Biochemist: A tryptophan stands out among the glutamates and tyrosines on one helical face of our target, a tetratricopeptide repeat protein from Enterobacterales.

The target reads: TRETYNADGVSIIHCYINNKSIDSLYNPIEIREKASQSDDNAQYELGKYHYTCQDYDRGLKWLEKSADHKNIKALFLLAQMYNEGDGVKEDQTKYFSYLLKAAQLGLSDAQVEIGYLYLVGEGVEKNLPEAYQWHIKAAEQGNVHAHYNLGWIYQNGDGTEKNLDKAKFHFTVAAKSGMREAYEELKKLESNK

The starting nanobody reads: QWQLVESGGGLVQAGGSLRLSCTASGRSLSVYRVGWYRQTAGNEREWVAYINFFRYTDYADSVKGRFTISRDNAKNTVYLQMNSLKPEDTAVYYCAASYPLSGSDFREEGINSWGQGTPVTVSS

A model of the two together, with the target as the first chain:
């Protein structure tokens, strides 16, 4: 459900699903105009709004235009759409392809997710050294989940030499950022020497 | 549109054992965190156990030492082995899957998919 809000100088549209506002788009006329002029951030915002509002046809079209301009957020959202089959047929090859592009452009969350796929061998052949390298790149950007995963990677020796001191370091970084699983694992490692 | 299906519930005497299974169709569970929850009538669902893909497992205090969660990715199945069952373990048991953490949505705590539940009754 969509609602137009006319306030003093601010126009907002709202998307309603089951009588609950799911998303809003500020300055919708301006955003649509910028998107038509190939502003990739505007194309992403418009595409995301339509996607969130379950208008998958319009969402897909705008997100693809944004991704053609190498917009990282659009690439990542398209990956999730193909992963879950939201408005498109599920396609793990396209999921991996869009995700890899976002990771190569430096999105640390995409780097962690690519690392996950290499760890498990889903949609790509399992490759532990590749998983390790992608997690390192994400951790260098401060990604909390990359640090948590590196804790396990060093604890198990997955794609790198087993190293409990490095495992503890990475779990500590993730725990200090509020990740309970990292804190619990760190406690286990410290209490067992 | 993928589905989680629980099985293995039933009636068992106190002190007995049951093994619950959670199988996915239409999607691989290997990248997902998978958990078990339980619910008695009129109460909120209670978290029981979960497992991530790194073999990290965690359990509610009420079941620790008696329940074991495990996964068999080749069968696309997660198991909950329930030993030394007590009458207070009586509930409908649900499996749930949560997408692995990534991106701006990766702080999301929501469950992506729930099973329909399998009832477990533990008699005195």
């Amino acid at each position: 459900t969509r609602e137009t809000y006319n306030a003093d100088g601010v126009s907002i549209i709202h998307c309603y699903i089951n009588n609950k506002s799911i998303d809003s788009l500020y300055n919708p006329i301006e955003i649509r105009e910028k998107a038509s002029q190939s502003d990739d951030n505007a194309q992403y915002e418009l595409g995301k709004y339509h996607y969130t509002c379950q208008d998958y046809d319009r969402g897909l079209k705008w997100l693809e235009k944004s991704a053609d301009h190498k917009n990282i957020k659009a690439l990542f959202l398209l990956a999730q759409m193909y992963n879950e089959g939201d408005g498109v047929k599920e396609d793990q090859t396209k999921y991996f392809s869009y995700l890899l592009k976002a990771a190569q452009l430096g999105l640390s969350d995409a780097q962690v997710e690519i690392g996950y796929l290499y760890l498990v061998g889903e949609g790509v052949e399992k490759n532990l050294p590749e998983a390790y390298q992608w997690h390192i790149k994400a951790a260098e950007q401060g990604n909390v989940h990359a640090h948590y995963n590196l804790g396990w990677i060093y604890q198990n020796g997955d794609g790198t030499e087993k190293n409990l001191d490095k495992a503890k370091f990475h779990f500590t970084v993730a725990a200090k950022s509020g990740m309970r699983e990292a804190y619990e694992e760190l406690k286990k490692l410290e209490s067992n020497k | 549109q993928w589905q989680l299906v629980e099985s293995g519930g039933g009636l068992v005497q106190a002190g007995g054992s049951l093994r619950l299974s959670c199988t996915a169709s239409g999607r691989s569970l290997s990248v997902y965190r998978v958990g078990w929850y339980r619910q008695t009538a009129g109460n909120e669902r209670e978290w029981v156990a979960y497992i991530n893909f790194f073999r990290y497992t965690d359990y509610a205090d009420s079941v620790k030492g008696r329940f074991t969660i495990s996964r068999d990715n080749a069968k696309n199945t997660v198991y909950l082995q329930m030993n030394s069952l007590k009458p207070e373990d009586t509930a409908v048991y649900y499996c749930a899957a949560s997408y692995p953490l990534s991106g701006s949505d990766f702080r999301e705590e929501g469950i992506n998919s729930w099973g329909q539940g399998t009832p477990v009754t533990v008699s005195s």

Structural biologist: Every structure and binding outcome here is a computer prediction, with nothing measured.

Biochemist: The first design puts lysine in place of the nanobody's Arg27 and glutamate in place of Asp58. Arg27 contacts target Glu90 and the Asn83 backbone, while Asp58 pairs with target Arg180. Better or worse?

Structural biologist: Far better, as predicted, so it becomes the incumbent, the design we build on. Lys27 keeps both contacts and adds a hydrogen bond to Asn83. Glu58 keeps the salt bridge and also rests against Arg180. Either could be responsible.

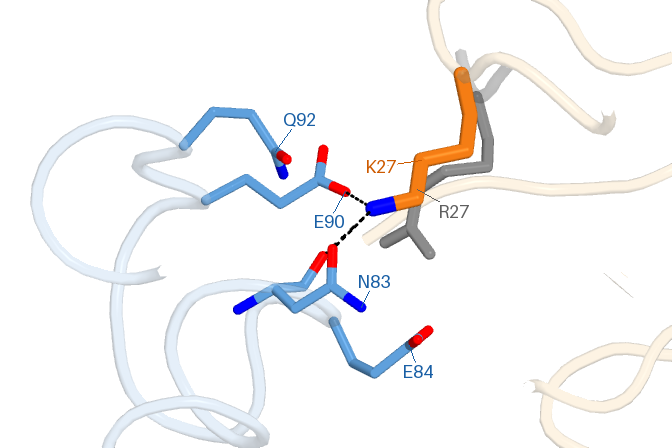
Lysine (orange) in place of Arg27 (gray), with target Asn83, Glu84 and Glu90 in blue. Only one of the repeated predictions is pictured each time, with dashes for its possible hydrogen bonds; the text follows the consensus of the predictions, so the two can differ.

Biochemist: Tyr99, in CDR3, hydrogen-bonds to target Tyr95 and Glu113. Which way does histidine in its place push binding?

Structural biologist: Upward, in the prediction, and it is kept. His99 loses both bonds but still lies against Glu113, while binder Arg33 regains a salt bridge to target Glu181. The smaller ring may let the nanobody seat better.

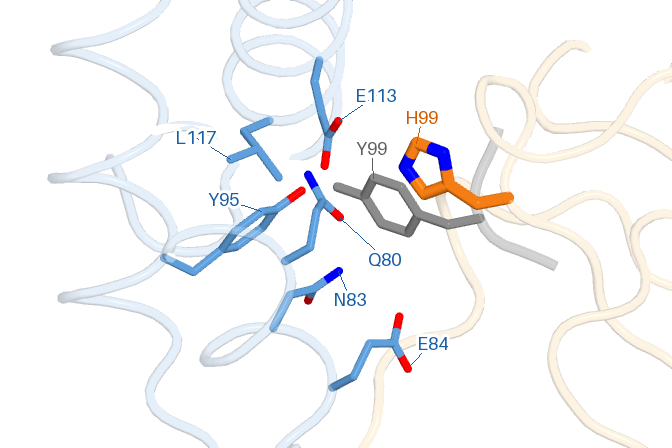
Histidine in place of Tyr99, with target Tyr95 and Glu113.

Biochemist: Pro100 touches target Tyr116, and Leu101 touches target Asp109, Val112 and His145. Are phenylalanine in place of Pro100 and methionine in place of Leu101 worth keeping?

Structural biologist: No, predicted binding declines. Phe100 adds target Glu113, but Met101 lacks the Val112 contact, and binder Val31 and Phe53 lose hydrophobic contacts. Perhaps the bulky ring displaces neighbouring loops.

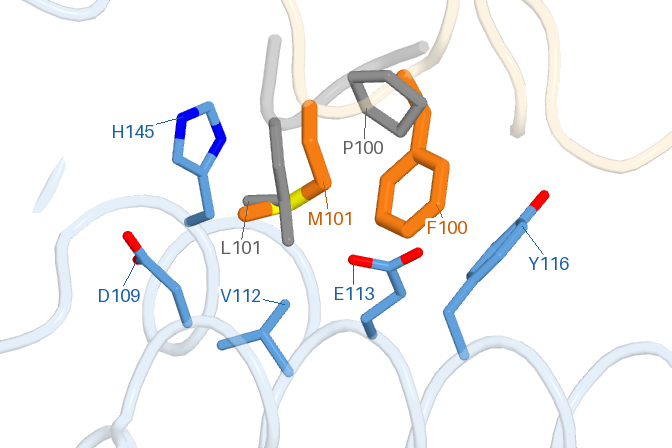
Phenylalanine and methionine in place of Pro100 and Leu101, with target Val112, Tyr116 and His145.

Biochemist: Tyr50, in CDR2, leans on target Glu181 and hydrogen-bonds to it. How do you rate asparagine in its place?

Structural biologist: A far worse predicted binder. No reliable bound arrangement emerges. Asparagine may be too short to do the tyrosine's job.

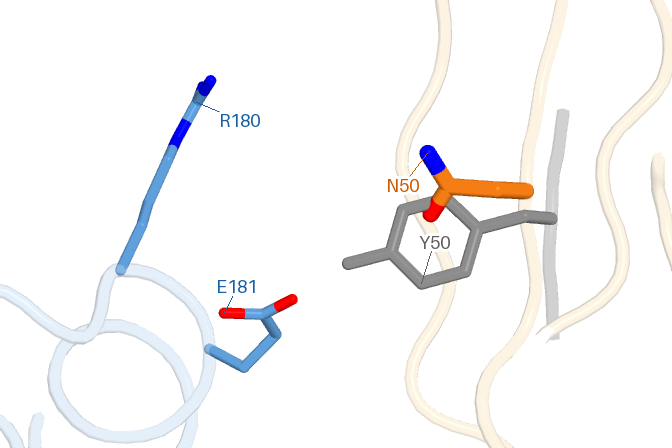
Asparagine in place of Tyr50, with target Arg180 and Glu181.

Biochemist: In CDR1, Val31 touches target Tyr116 and Val120, and Tyr32 hydrogen-bonds to target Glu84. Would asparagine in place of Val31 and isoleucine in place of Tyr32 hold more firmly?

Structural biologist: No, the expected hold is far weaker. Asn31 retains only Val120, and Ile32 has no lasting partner. Both polarity on a greasy patch and the lost hydroxyl could hurt.

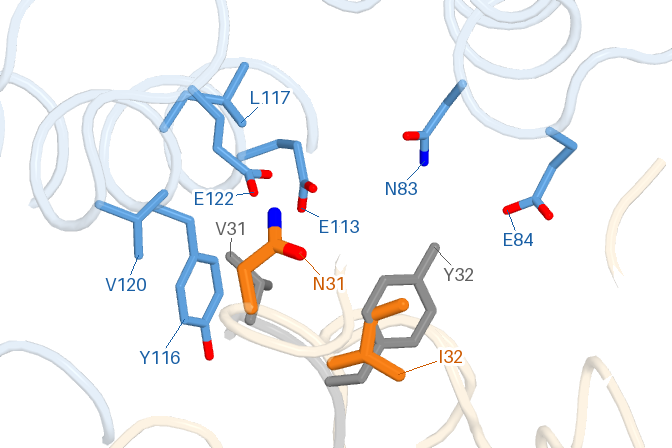
Asparagine and isoleucine in place of Val31 and Tyr32, with target Glu84, Tyr116 and Val120.

Biochemist: Phe54 lies against target Asn149 and that tryptophan, Trp152. Binder Tyr56 meets target Glu181 and Glu184. Is tyrosine in place of Phe54, with glutamate in place of Tyr56, better or worse?

Structural biologist: Far worse than the incumbent, by prediction. The complex is too uncertain to read contacts from, though a glutamate facing glutamates plausibly suffers repulsion.

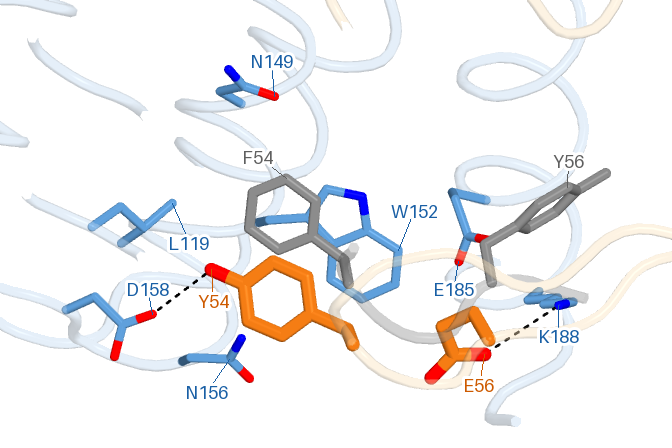
Tyrosine and glutamate in place of Phe54 and Tyr56, with target Trp152, Glu185 and Lys188.

Biochemist: Take histidine in place of Tyr50, the partner of target Glu181, and glutamate in place of Arg107, which presses against the like-charged target Arg180. Where does binding go?

Structural biologist: Downward, as computed. His50 keeps the hydrogen bond but loses the packing, and Glu107 makes no stable contact. Any relief of repulsion apparently fails to compensate.

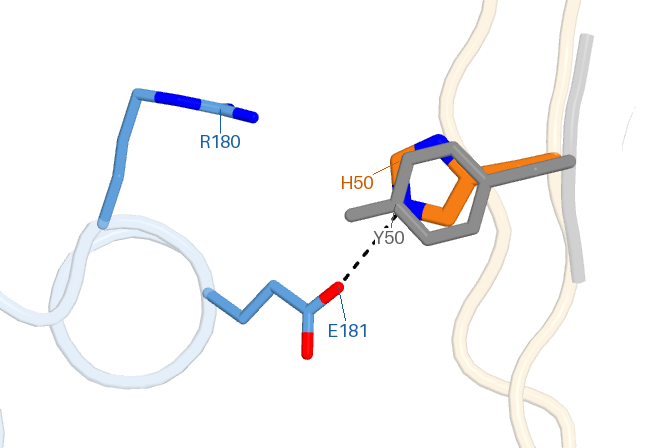
Histidine in place of Tyr50, with target Arg180 and Glu181.

Biochemist: Lys27 bonds to target Asn83, and Val31 sits on target Tyr116 and Val120. Are arginine in place of Lys27 and isoleucine in place of Val31 worth adopting?

Structural biologist: Not especially; predicted binding barely changes, so the incumbent stays. Arg27 forms a salt bridge with target Glu84, while binder Tyr32 loses its bond there, a possible trade-off. Ile31 covers the same patch as valine.

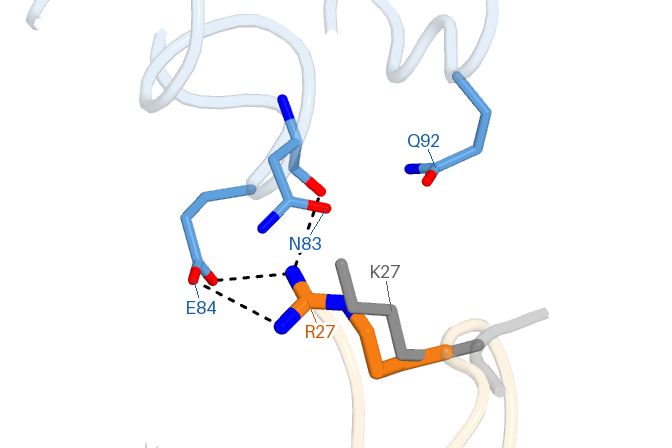
Arginine in place of Lys27, with target Asn83 and Glu84.

Biochemist: Evaluate threonine in place of Tyr50, again opposite target Glu181.

Structural biologist: A far worse binder in the model, with no trustworthy placement. Both small polar replacements fare badly, suggesting that this position needs the ring's reach and bulk.

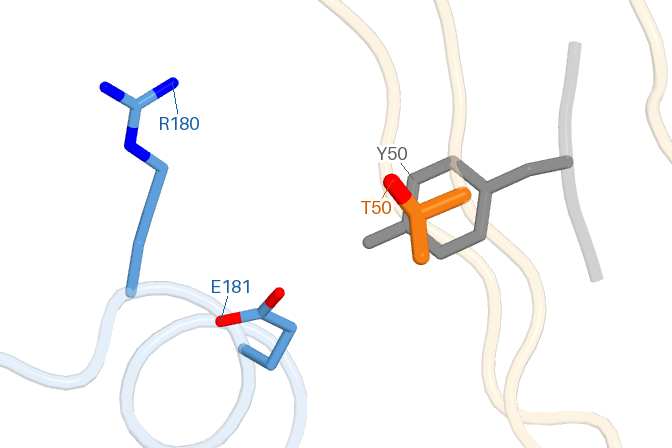
Threonine in place of Tyr50, with target Arg180 and Glu181.

Biochemist: Leu101 touches target Asp109, Val112 and His145, while Ser102 has no regular partner. Would methionine in place of Leu101 and asparagine in place of Ser102 grip more firmly?

Structural biologist: Yes, the predicted grip is firmer, making this the incumbent. Met101 adds target Glu113, and Asn102 remains unengaged. Binder Asn52, Ser104 and Asn112 gain contacts with target Glu181, Met179 and Glu84, respectively. Flexible methionine may fit better, which would implicate Phe100 in the earlier decline, but neither design isolates it.

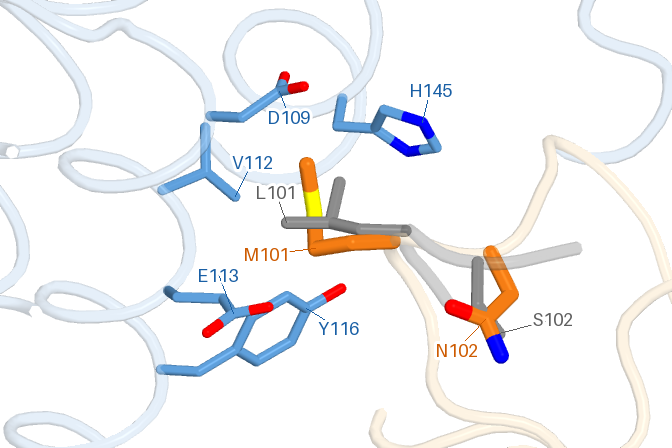
Methionine and asparagine in place of Leu101 and Ser102, with target Asp109, Val112, Glu113 and His145.

Biochemist: Asn52 now bonds to target Tyr148 and Glu181. Is aspartate in its place, with leucine in place of Met101 on the patch just described, better or worse?

Structural biologist: Worse, the prediction says. Asp52 keeps only Tyr148, Leu101 loses target Glu113, and binder Arg33 loses its bridge to Glu181. An acid near Glu181 is probably unwelcome, though leucine may share the blame.

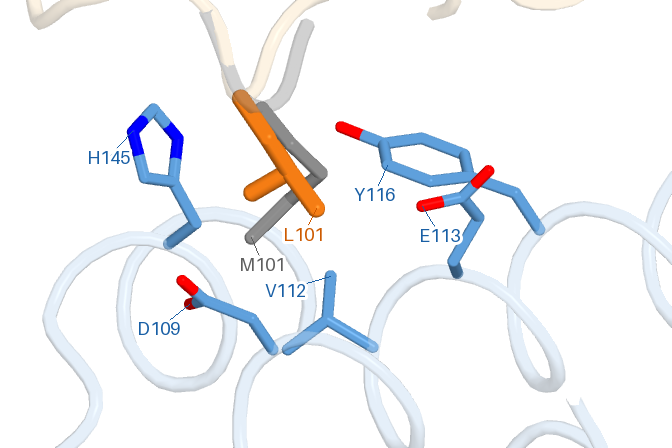
Leucine in place of Met101, with target Val112, Glu113 and His145.

Biochemist: Ser30 bonds to target Glu122, and Ser104 touches target Met179. Which way do arginine in place of Ser30 and methionine in place of Ser104 move binding?

Structural biologist: Hardly anywhere, as modelled, so neither is kept. Arg30 trades the bond for contact with target Val120, and Met104 adds target Val144. Gains and losses may cancel.

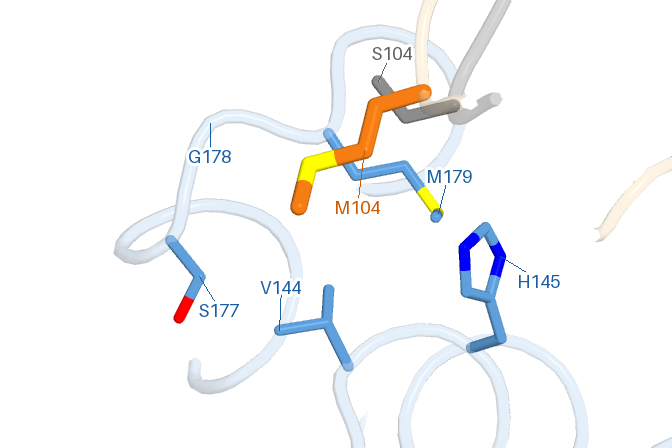
Methionine in place of Ser104, with target Val144 and Met179.

Biochemist: Glu58 forms a salt bridge with target Arg180. Is aspartate in its place worth having?

Structural biologist: Not particularly; expected binding is about the same, and glutamate stays. The shorter Asp58 only grazes Arg180, so that bridge seems to matter little here. Restoring Arg27, alongside Ile31, also changes little, leaving the first design's large gain unexplained.

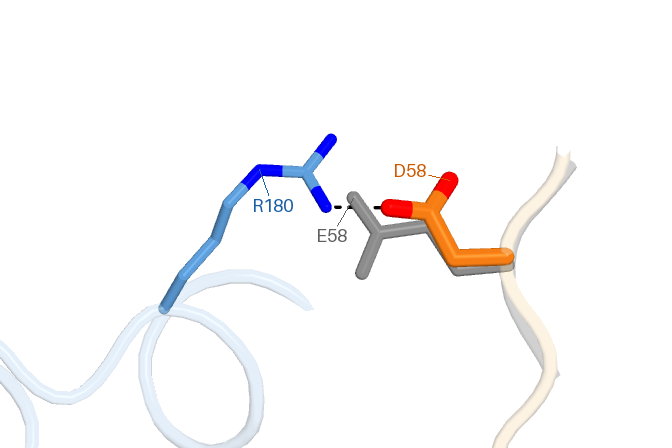
Aspartate in place of Glu58, with target Arg180.

Biochemist: Ser28 bonds to target Glu122, and Asp105 just brushes target Glu181. Your verdict on threonine in place of Ser28 and glycine in place of Asp105?

Structural biologist: A worse predicted binder. Thr28 keeps the bond and adds packing, but binder Asn52, Ser104 and Asn112 lose their recently gained contacts. Glycine may loosen CDR3.

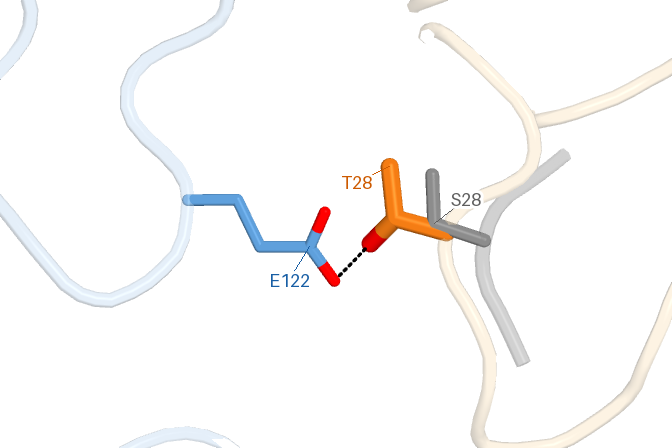
Threonine in place of Ser28, with target Glu122.

Biochemist: Arg33 pairs with target Glu181, and Gly103 skims target His145. Would tyrosine in place of Arg33 and serine in place of Gly103 hold tighter?

Structural biologist: No, less tightly, as computed. Tyr33 hydrogen-bonds to Glu181, but binder Tyr50 and Asn52 each lose a contact there, and Ser103 finds no consistent partner. Removing the positive charge may unsettle that cluster.

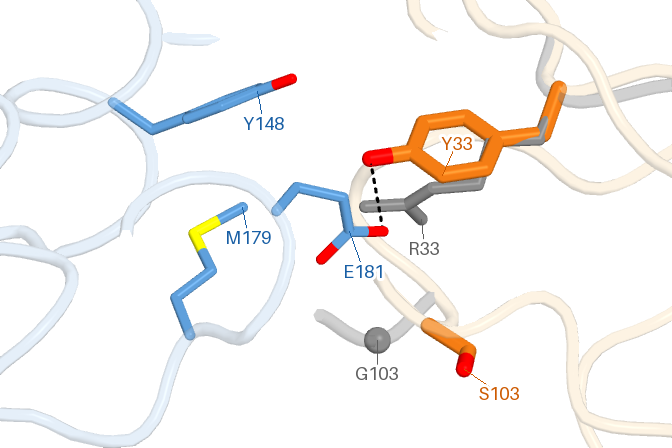
Tyrosine and serine in place of Arg33 and Gly103, with target Tyr148, Met179 and Glu181.

Biochemist: What about arginine in place of Phe54, against target Asn149 and Trp152? Better or worse?

Structural biologist: Predicted binding is far worse. Arg54 still touches Trp152 and gains a salt bridge to target Asp158, but loses Asn149, while packing thins at binder Val31, Phe53 and Met101. A charge pair apparently cannot replace the aromatic fit.

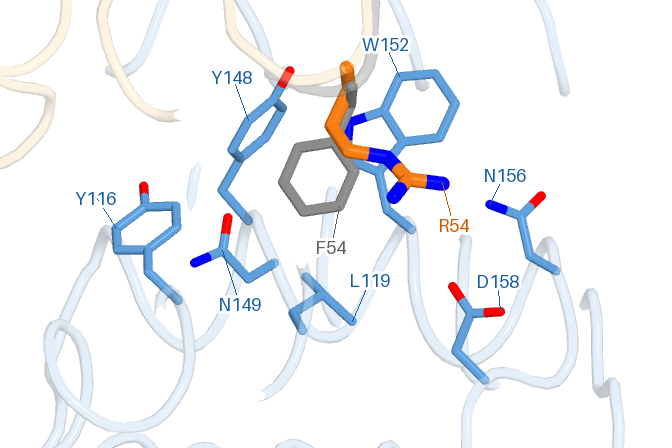
Arginine in place of Phe54, with target Asn149, Trp152 and Asp158.

Biochemist: Tyr32 hydrogen-bonds to target Glu84. In which direction does glutamine in its place push binding?

Structural biologist: Downward, in the model. Gln32 makes no sustained contact, and binder Gln1 and Trp2 lose hydrogen bonds around target Glu84 and Gly85. The tyrosine may help organize that corner.

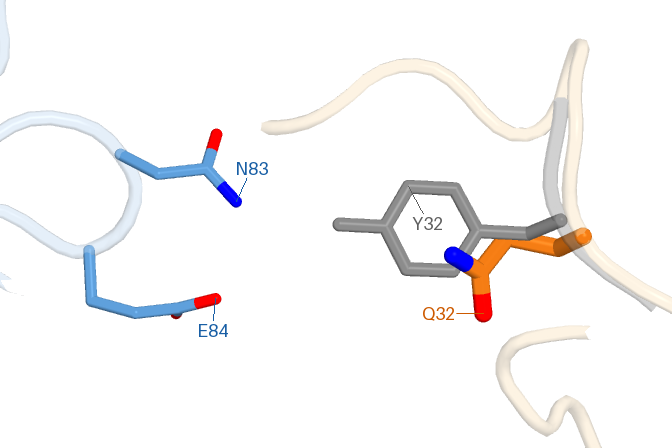
Glutamine in place of Tyr32, with target Asn83 and Glu84.

Biochemist: Which design comes out best overall?

Structural biologist: The one carrying Lys27, Glu58, His99, Met101 and Asn102. It is predicted to bind far better than the start, with a confidently modelled interface.

Its sequence is: QWQLVESGGGLVQAGGSLRLSCTASGKSLSVYRVGWYRQTAGNEREWVAYINFFRYTEYADSVKGRFTISRDNAKNTVYLQMNSLKPEDTAVYYCAASHPMNGSDFREEGINSWGQGTPVTVSS

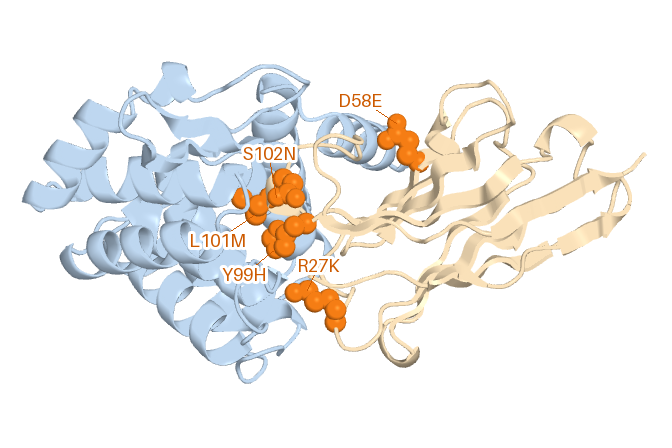
The final complex, with the target pale blue, the nanobody pale orange and side chains that differ from the start as orange spheres.

Biochemist: So what does this target want from a binder?

Structural biologist: The predictions favor aromatic anchors, most clearly Tyr50 against target Glu181, Phe54 against target Trp152, and Tyr32 bonded to target Glu84. Paired mutations suggest, less directly, a positive Arg33 and a neutral Asn52 around Glu181, and a hydrophobic residue at 31 for target Tyr116 and Val120. In CDR3, they favor histidine at 99, proline at 100 and methionine at 101, accompanied by Asn102. Binder positions 27, 30, 58 and 104 appear more tolerant.

They disfavor small polar residues at 50 and arginine at 54, and probably acids at 52 or 56, a bulky ring at 100 and glycine at 105. On this surface, a new salt bridge looks like a poor trade for a well-seated ring.